The target is a DUF4364 domain-containing protein from Lachnospiraceae, possibly a single domain of it: MTTDPLTLYKLIVLYMLDKVKFKLTYSQISGFILEKEYTNFLTLQQVISDLQDAELIKTDTSMNRTFFSITEEGRNTLSYFGNRIGDAIIGDIDTFLSEKHLEIKNEASITAKYYKATSGEYEAELIAREKEIELVSIKISVPAEDMAETICENWYQKNEQIYKYLMEELI

The starting design is a 64-residue minibinder: MGLEEAIELLKKPKTDYVDYRLSKLALKLYKEYKKTGDKVLAIAISIIIYRVSGIKEVIKFINQ

The two are predicted to dock like this:
Amino acid sequence: MTTDPLTLYKLIVLYMLDKVKFKLTYSQISGFILEKEYTNFLTLQQVISDLQDAELIKTDTSMNRTFFSITEEGRNTLSYFGNRIGDAIIGDIDTFLSEKHLEIKNEASITAKYYKATSGEYEAELIAREKEIELVSIKISVPAEDMAETICENWYQKNEQIYKYLMEELI
Amino acid sequence: MGLEEAIELLKKPKTDYVDYRLSKLALKLYKEYKKTGDKVLAIAISIIIYRVSGIKEVIKFINQ
């Protein structure tokens, strides 16, 4: 065998994180790998632990999610050894990331929430990020809770066109 | 030890953060299980893996 199985699983995780423009949650990484039956649960946890210990990946916890991202050293490792990942597995990863694009974007990039302000009105806070850069943050005050809910729901569906409109009008 | 922490986490609603913490504890408990053979740890690990992933047959799986 030319590649140790544990090393292969490390490379798979690194490839997933390098390929995505955002971050991946623990559930997204573990769900894919376990559904494909590449390895078992405890081996996957050892892989993730080893990658963190070697500083090839890093974590960030926000809003009850743990996000993972690749480090520069992780990219270097992948550039040297990534060709050991077979084409079938590459195809599986690419398909998964393509199918989950909106879910990944919403978990990492697009947030909307509202709260009751001291004014007695409701304030909706709408944020869009790209590659960890906050592109736009919008706060809108409305008199009713259902208006704030509607604004937040529409932000998830319309954030790209709203951002594009703002850029077209303000540049 | 980690068993009490796992029990408390299992009471919480399922979230990505809770699942990740449980998964880390499962690995820690597994390392202790390999040293001690304590079957209570094997049972706890099985419960965690089922909670997080839906996979049922973990004791024989652990020996891999």
């Amino acid at each position: 065998m030319t590649t140790d199985p544990l090393t292969l699983y490390k490379l798979i995780v690194l490839y997933m994180l390098d390929k995505v423009k955002f971050k991946l949650t623990y559930s997204q990484i573990s769900g894919f790998i376990l559904e494909k039956e590449y390895t078992n649960f405890l081996t996957l946890q050892q892989v993730i632990s080893d990658l963190q210990d070697a500083e090839l990946i890093k974590t960030d916890t926000s809003m009850n999610r743990t996000f993972f991202s690749i480090t520069e050293e992780g990219r270097n490792t992948l550039s040297y050894f990534g060709n050991r990942i077979g084409d079938a597995i590459i195809g599986d990863i690419d398909t998964f990331l393509s199918e989950k694009h909106l879910e990944i974007k919403n978990e990492a990039s697009i947030t909307a929430k509202y709260y009751k302000a001291t004014s007695g009105e409701y304030e909706a806070e709408l944020i869009a990020r790209e590659k960890e850069i906050e592109l736009v943050s919008i706060k809108i005050s409305v008199p009713a809770e259902d208006m704030a809910e509607t604004i937040c729901e529409n932000w998830y569906q319309k954030n790209e066109q709203i951002y594009k409109y703002l850029m077209e009008e303000l540049i | 030890m980690g068993l009490e922490e796992a029990i408390e986490l299992l009471k919480k609603p399922k979230t990505d953060y809770v699942d990740y913490r449980l998964s880390k504890l499962a690995l820690k408990l597994y390392k202790e299980y390999k040293k001690t053979g304590d079957k209570v740890l094997a049972i706890a690990i099985s419960i965690i893996i089922y909670r997080v992933s839906g996979i049922k047959e973990v004791i024989k799986f652990i020996n891999q």

The site has two neighboring patches. In one, the target's Tyr26 and Ser27 lie beside strand residues Thr61, Arg65, Thr66 and Phe68, facing the start of the binder's second helix. In the other, the target's helical Phe41, Leu42, Gln45 and Gln46 meet the binder's second and third helices. All structures and effects here come from computation, not experiment. Each round mutates the template, meaning the best design so far.

Round one changes the binder's Ala26 to Tyr and Ile49 to Val, and predicted binding is weaker. Ala26, in helix two, only grazes the target's Phe41 and Leu42, whereas tyrosine packs against both and Gln45. Val49, in helix three, still meets Phe41. Nearby, the binder's Ser23 leaves Phe41 and switches its hydrogen bond from the target's Tyr26 to Gln45, so the added ring may disturb its neighbors.

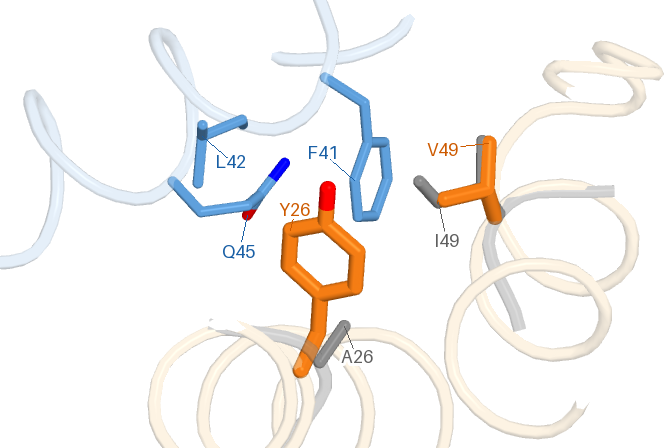
Ala26 to Tyr and Ile49 to Val near the target's Phe41, Leu42 and Gln45, with old side chains gray, new ones orange and target residues blue. Each close-up shows one of several predicted models, with close polar atoms joined by dashes; the text counts only contacts that most of the models share.

Round two makes Ile49 to Val alone, which is predicted to be harmless. Valine is a carbon smaller but still hydrophobic and branched, and it keeps the contact with the target's Phe41. This points to the tyrosine as the previous round's problem. With nothing gained, the template stays.

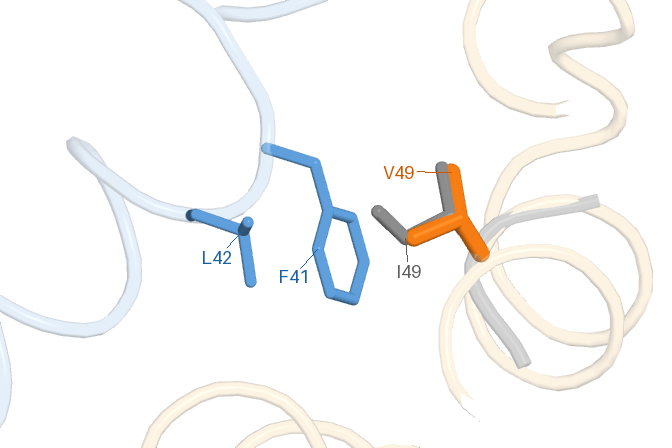
Ile49 to Val beside the target's Phe41 and Leu42.

In round three, Thr15 to Ser together with Ser23 to Gly is predicted to be helpful. Position 15, in a binder loop, just brushes the target's Asn64 either way. Glycine gives up serine's hydrogen bond to the target's Tyr26 and most of its contact with Tyr26, Phe41 and Gln45. The contacts do not explain the gain, though losing a side chain might let helix two settle closer. Both mutations enter the template.

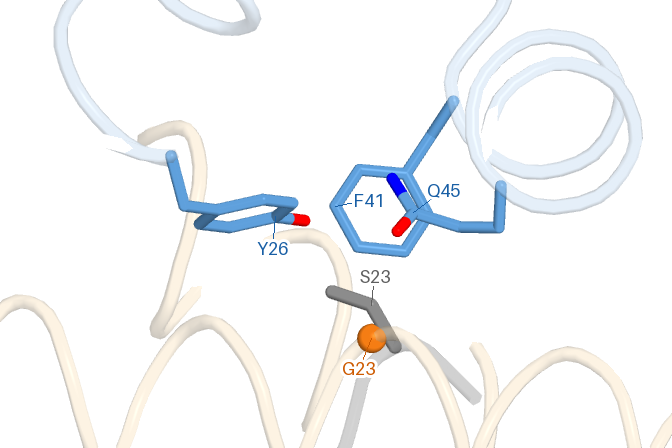
Ser23 to Gly near the target's Tyr26, Phe41 and Gln45.

Round four, Asp19 to Ala, leaves predicted binding about the same. Both residues rest against the target's Tyr26 from helix two, suggesting that this contact needs no carboxylate. The template keeps Asp19.

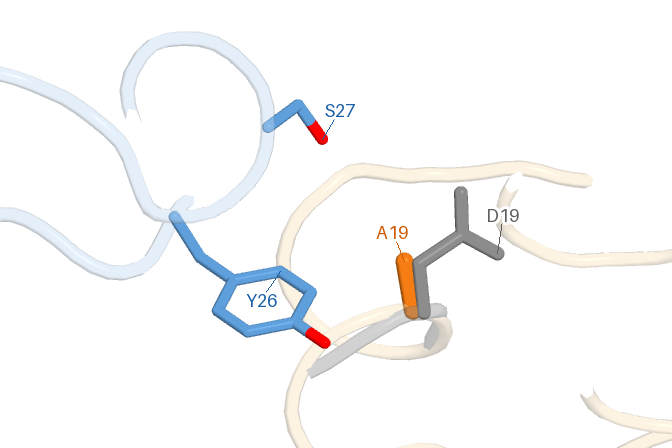
Asp19 to Ala beside the target's Tyr26 and Ser27.

With Gly23 to Ile and Ile49 to Leu in round five, the design is far less likely to bind, by the model. No reliable placement on the target emerges. A branched side chain at 23 could crowd the target's Tyr26, Phe41 and Gln45, but leucine's different shape at 49 may also contribute.

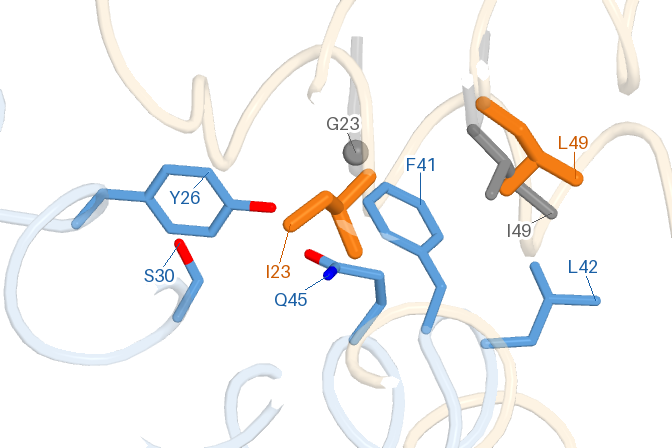
Gly23 to Ile and Ile49 to Leu, overlaid on the template's pose near the target's Tyr26, Phe41 and Gln45.

Round six combines Ser15 to Tyr with Ala26 to Tyr and is predicted to be very damaging. Large rings replace small residues that only skim the target's Asn64, Phe41 and Leu42, and the model cannot dock the result with confidence. Crowding at either position is plausible.

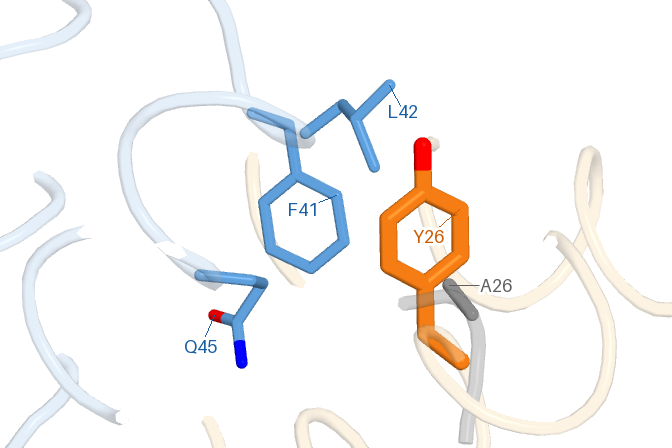
Ala26 to Tyr near the target's Phe41, Leu42 and Gln45.

Round seven changes Asp16 to Glu and Ser53 to Leu, and predicted binding is much weaker. Asp16, early in helix two, hydrogen-bonds to the backbone of the target's Tyr26, Ser27 and Thr66 and to the Ser27 side chain. Glutamate keeps only the bonds to Ser27, perhaps because its extra carbon misplaces the carboxylate. Leu53, in helix three, gains packing against the target's Leu34 and Phe41, yet the pair still fares poorly.

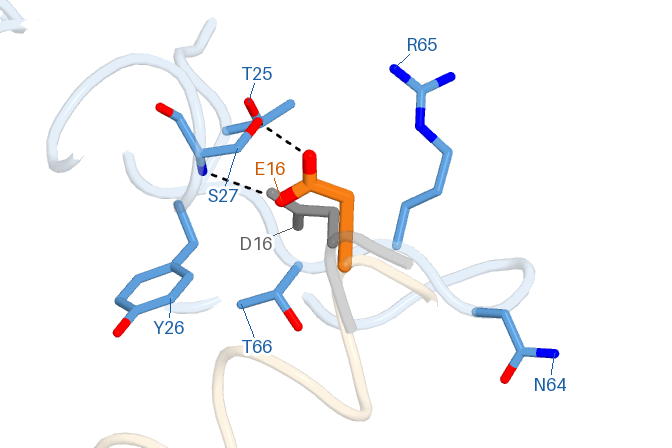
Asp16 to Glu among the target's Thr25, Tyr26, Ser27, Arg65 and Thr66.

In round eight, Leu27 to Phe with Ile45 to Ala is predicted to be very harmful. Phenylalanine in helix two meets the target's Gln45 and Gln46 just as leucine does, while alanine in helix three no longer reaches the target's Leu42. Uncovering that hydrophobic residue is a likely cost, although the ring could also fit badly.

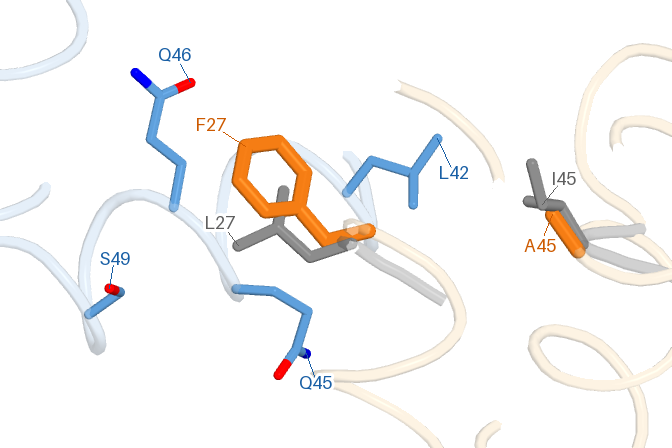
Leu27 to Phe and Ile45 to Ala near the target's Leu42, Gln45 and Gln46.

Ser53 to Glu, alone in round nine, is predicted to be advantageous. Serine hardly reaches the target's Leu34 and Phe41, but the longer glutamate lies against both. The binder's fourth helix also engages: Lys56 forms a salt bridge with the target's Glu37, and Glu57 touches Leu34 and hydrogen-bonds to the Phe41 backbone. This wider interface probably explains the gain, and Glu53 joins the template.

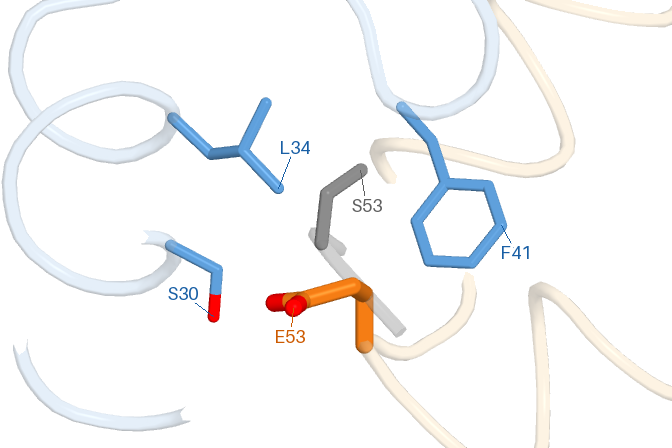
Ser53 to Glu beside the target's Ser30, Leu34 and Phe41.

Round ten, Tyr17 to Glu with Ala26 to Leu, gives a design less likely to bind, by the model. Glu17, in helix two, retains tyrosine's backbone hydrogen bond to the target's Asn64 and its packing on Thr61 and Asn64, but loses Arg65. Leu26 presses on the target's Phe41 and Leu42, while the binder's Ile49 and Ile45 lose those same partners. Bulk at 26 may displace useful contacts, though the missing ring at 17 could matter too.

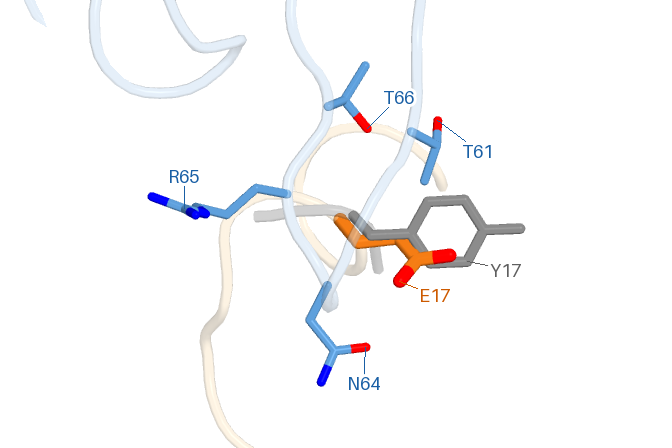
Tyr17 to Glu near the target's Thr61, Asn64 and Arg65.

Round eleven changes Ile49 to Pro, and predicted binding is far weaker, with no dependable bound structure. Proline lacks the backbone hydrogen a helix needs, so it probably distorts helix three where it faces the target's Phe41. Valine, which is tolerated here, keeps that hydrogen.

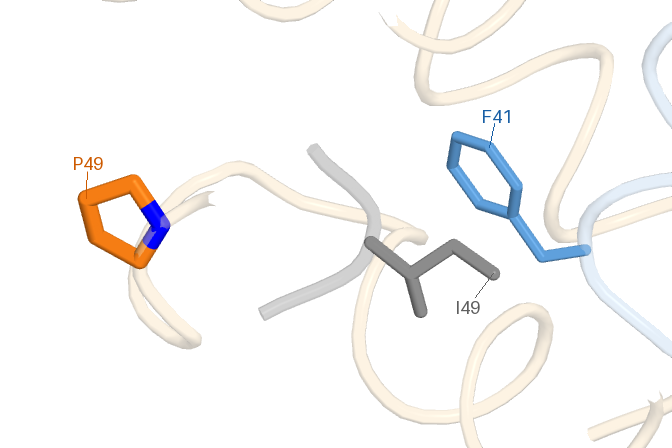
Ile49 to Pro, overlaid on the template's pose beside the target's Phe41.

In round twelve, Tyr20 to Thr plus Lys56 to Arg is predicted to be severely damaging, and the binder's position becomes uncertain. In the template, Tyr20 extends from helix two against the target's Tyr26, Thr66 and Phe68 and hydrogen-bonds to Gln52. Threonine is too short to do all this. Arginine preserves the charge that pairs with the target's Glu37, making the lost ring the likelier cause.

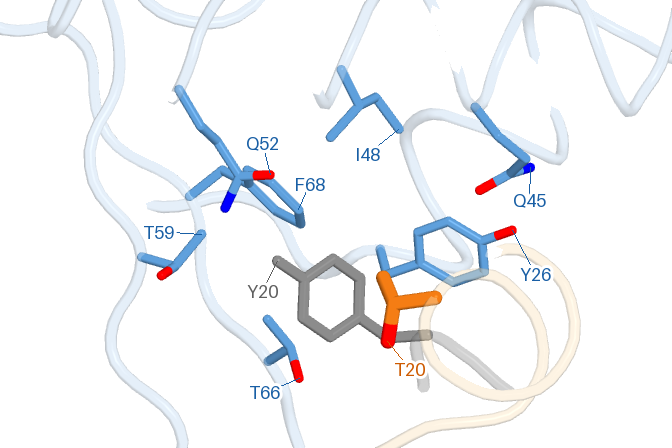
Tyr20 to Thr, overlaid on the template's pose among the target's Tyr26, Gln52, Thr66 and Phe68.

Round thirteen pairs Asp16 to Glu with Leu27 to Val, and the design is much less likely to bind, by the model. Glu16 still hydrogen-bonds to the target's Ser27 but loses all of aspartate's bonds to the target backbone. The shorter Val27 keeps the target's Gln45 and drops Gln46. The binder's Asp19 and Tyr20 also slip off the target's Tyr26, suggesting that helix two has shifted.

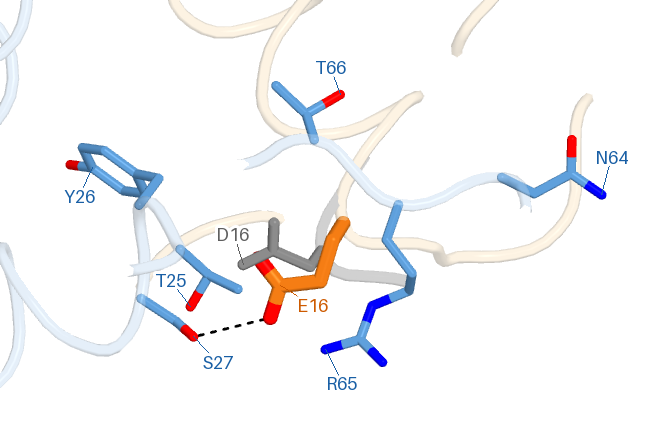
Asp16 to Glu near the target's Tyr26, Ser27, Arg65 and Thr66.

Round fourteen brings Leu29 to Tyr and Glu53 to Arg, which together are predicted to be helpful. Position 29, in helix two, makes no lasting target contact with either residue. Arg53 keeps the packing on the target's Leu34 and Phe41 and adds a salt bridge to Glu35, while the binder's Glu57 leaves Leu34. The complementary charge is a plausible explanation, but an indirect effect of Tyr29 cannot be excluded. Both are carried forward.

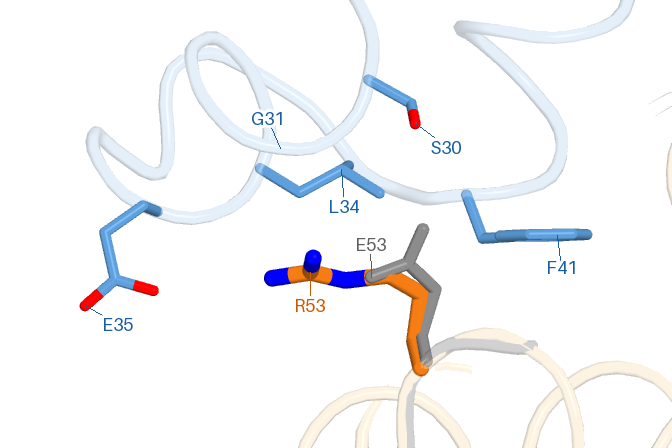
Glu53 to Arg beside the target's Leu34, Glu35 and Phe41.

In round fifteen, Asp16 to Met with Gln64 to Ile is predicted to be highly damaging, and no convincing complex forms. The binder's terminal Gln64 has no stable contact to lose. Asp16, however, hydrogen-bonds to the target's Thr25, Tyr26, Ser27 and Thr66, and methionine has no carboxylate to replace these bonds, so it is the stronger suspect.

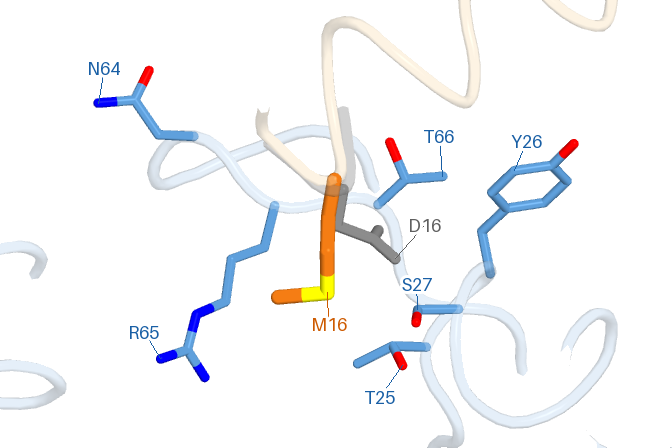
Asp16 to Met among the target's Thr25, Tyr26, Ser27 and Thr66.

Round sixteen makes Glu57 to Lys, and predicted binding is much weaker. Glutamate in helix four hydrogen-bonds to the backbone of the target's Phe41, presumably accepting from its amide. Lysine's side chain cannot act as an acceptor, and it merely grazes the target's Leu34. The template stands.

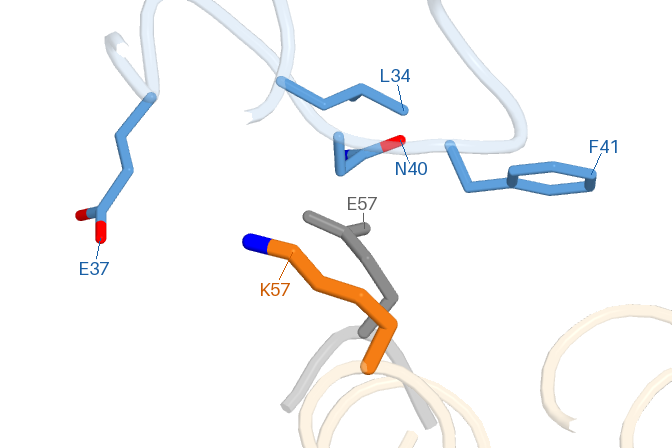
Glu57 to Lys near the target's Leu34, Glu37, Asn40 and Phe41.

The best design overall comes from round fourteen and carries Thr15 to Ser, Ser23 to Gly, Leu29 to Tyr and Ser53 to Arg. Its interface is modelled with confidence, and its predicted binding is far stronger than the starting design's: MGLEEAIELLKKPKSDYVDYRLGKLALKYYKEYKKTGDKVLAIAISIIIYRVRGIKEVIKFINQ

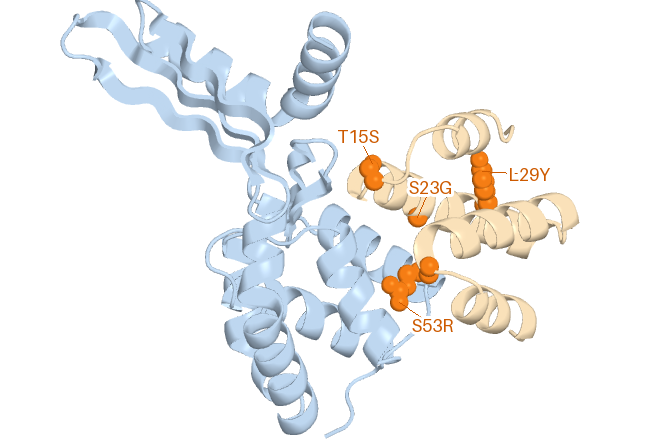
The final complex, with the target pale blue, the binder pale orange and side chains that differ from the start as orange spheres.

Against this target, the predictions favor a short carboxylate at binder position 16, bonding to the target's backbone at Tyr26, Ser27 and Thr66, and a tyrosine at 20 reaching Phe68 and Gln52. Around the target's Phe41 and Leu42 they favor aliphatic cover, with Ile at 45 and Ile or Val at 49, alongside Leu27 against the target's Gln45 and Gln46. Position 53 does best with a long, charged side chain across the target's Leu34 and Phe41, apparently arginine that also reaches Glu35. Position 57 prefers glutamate for the Phe41 backbone.

The clearest things to avoid are proline at 49 and lysine at 57. With less certainty, since these mutations come in pairs, the predictions also favor keeping binder positions 15, 23 and 26 small, retaining Tyr17, and neither lengthening Asp16 nor removing its charge.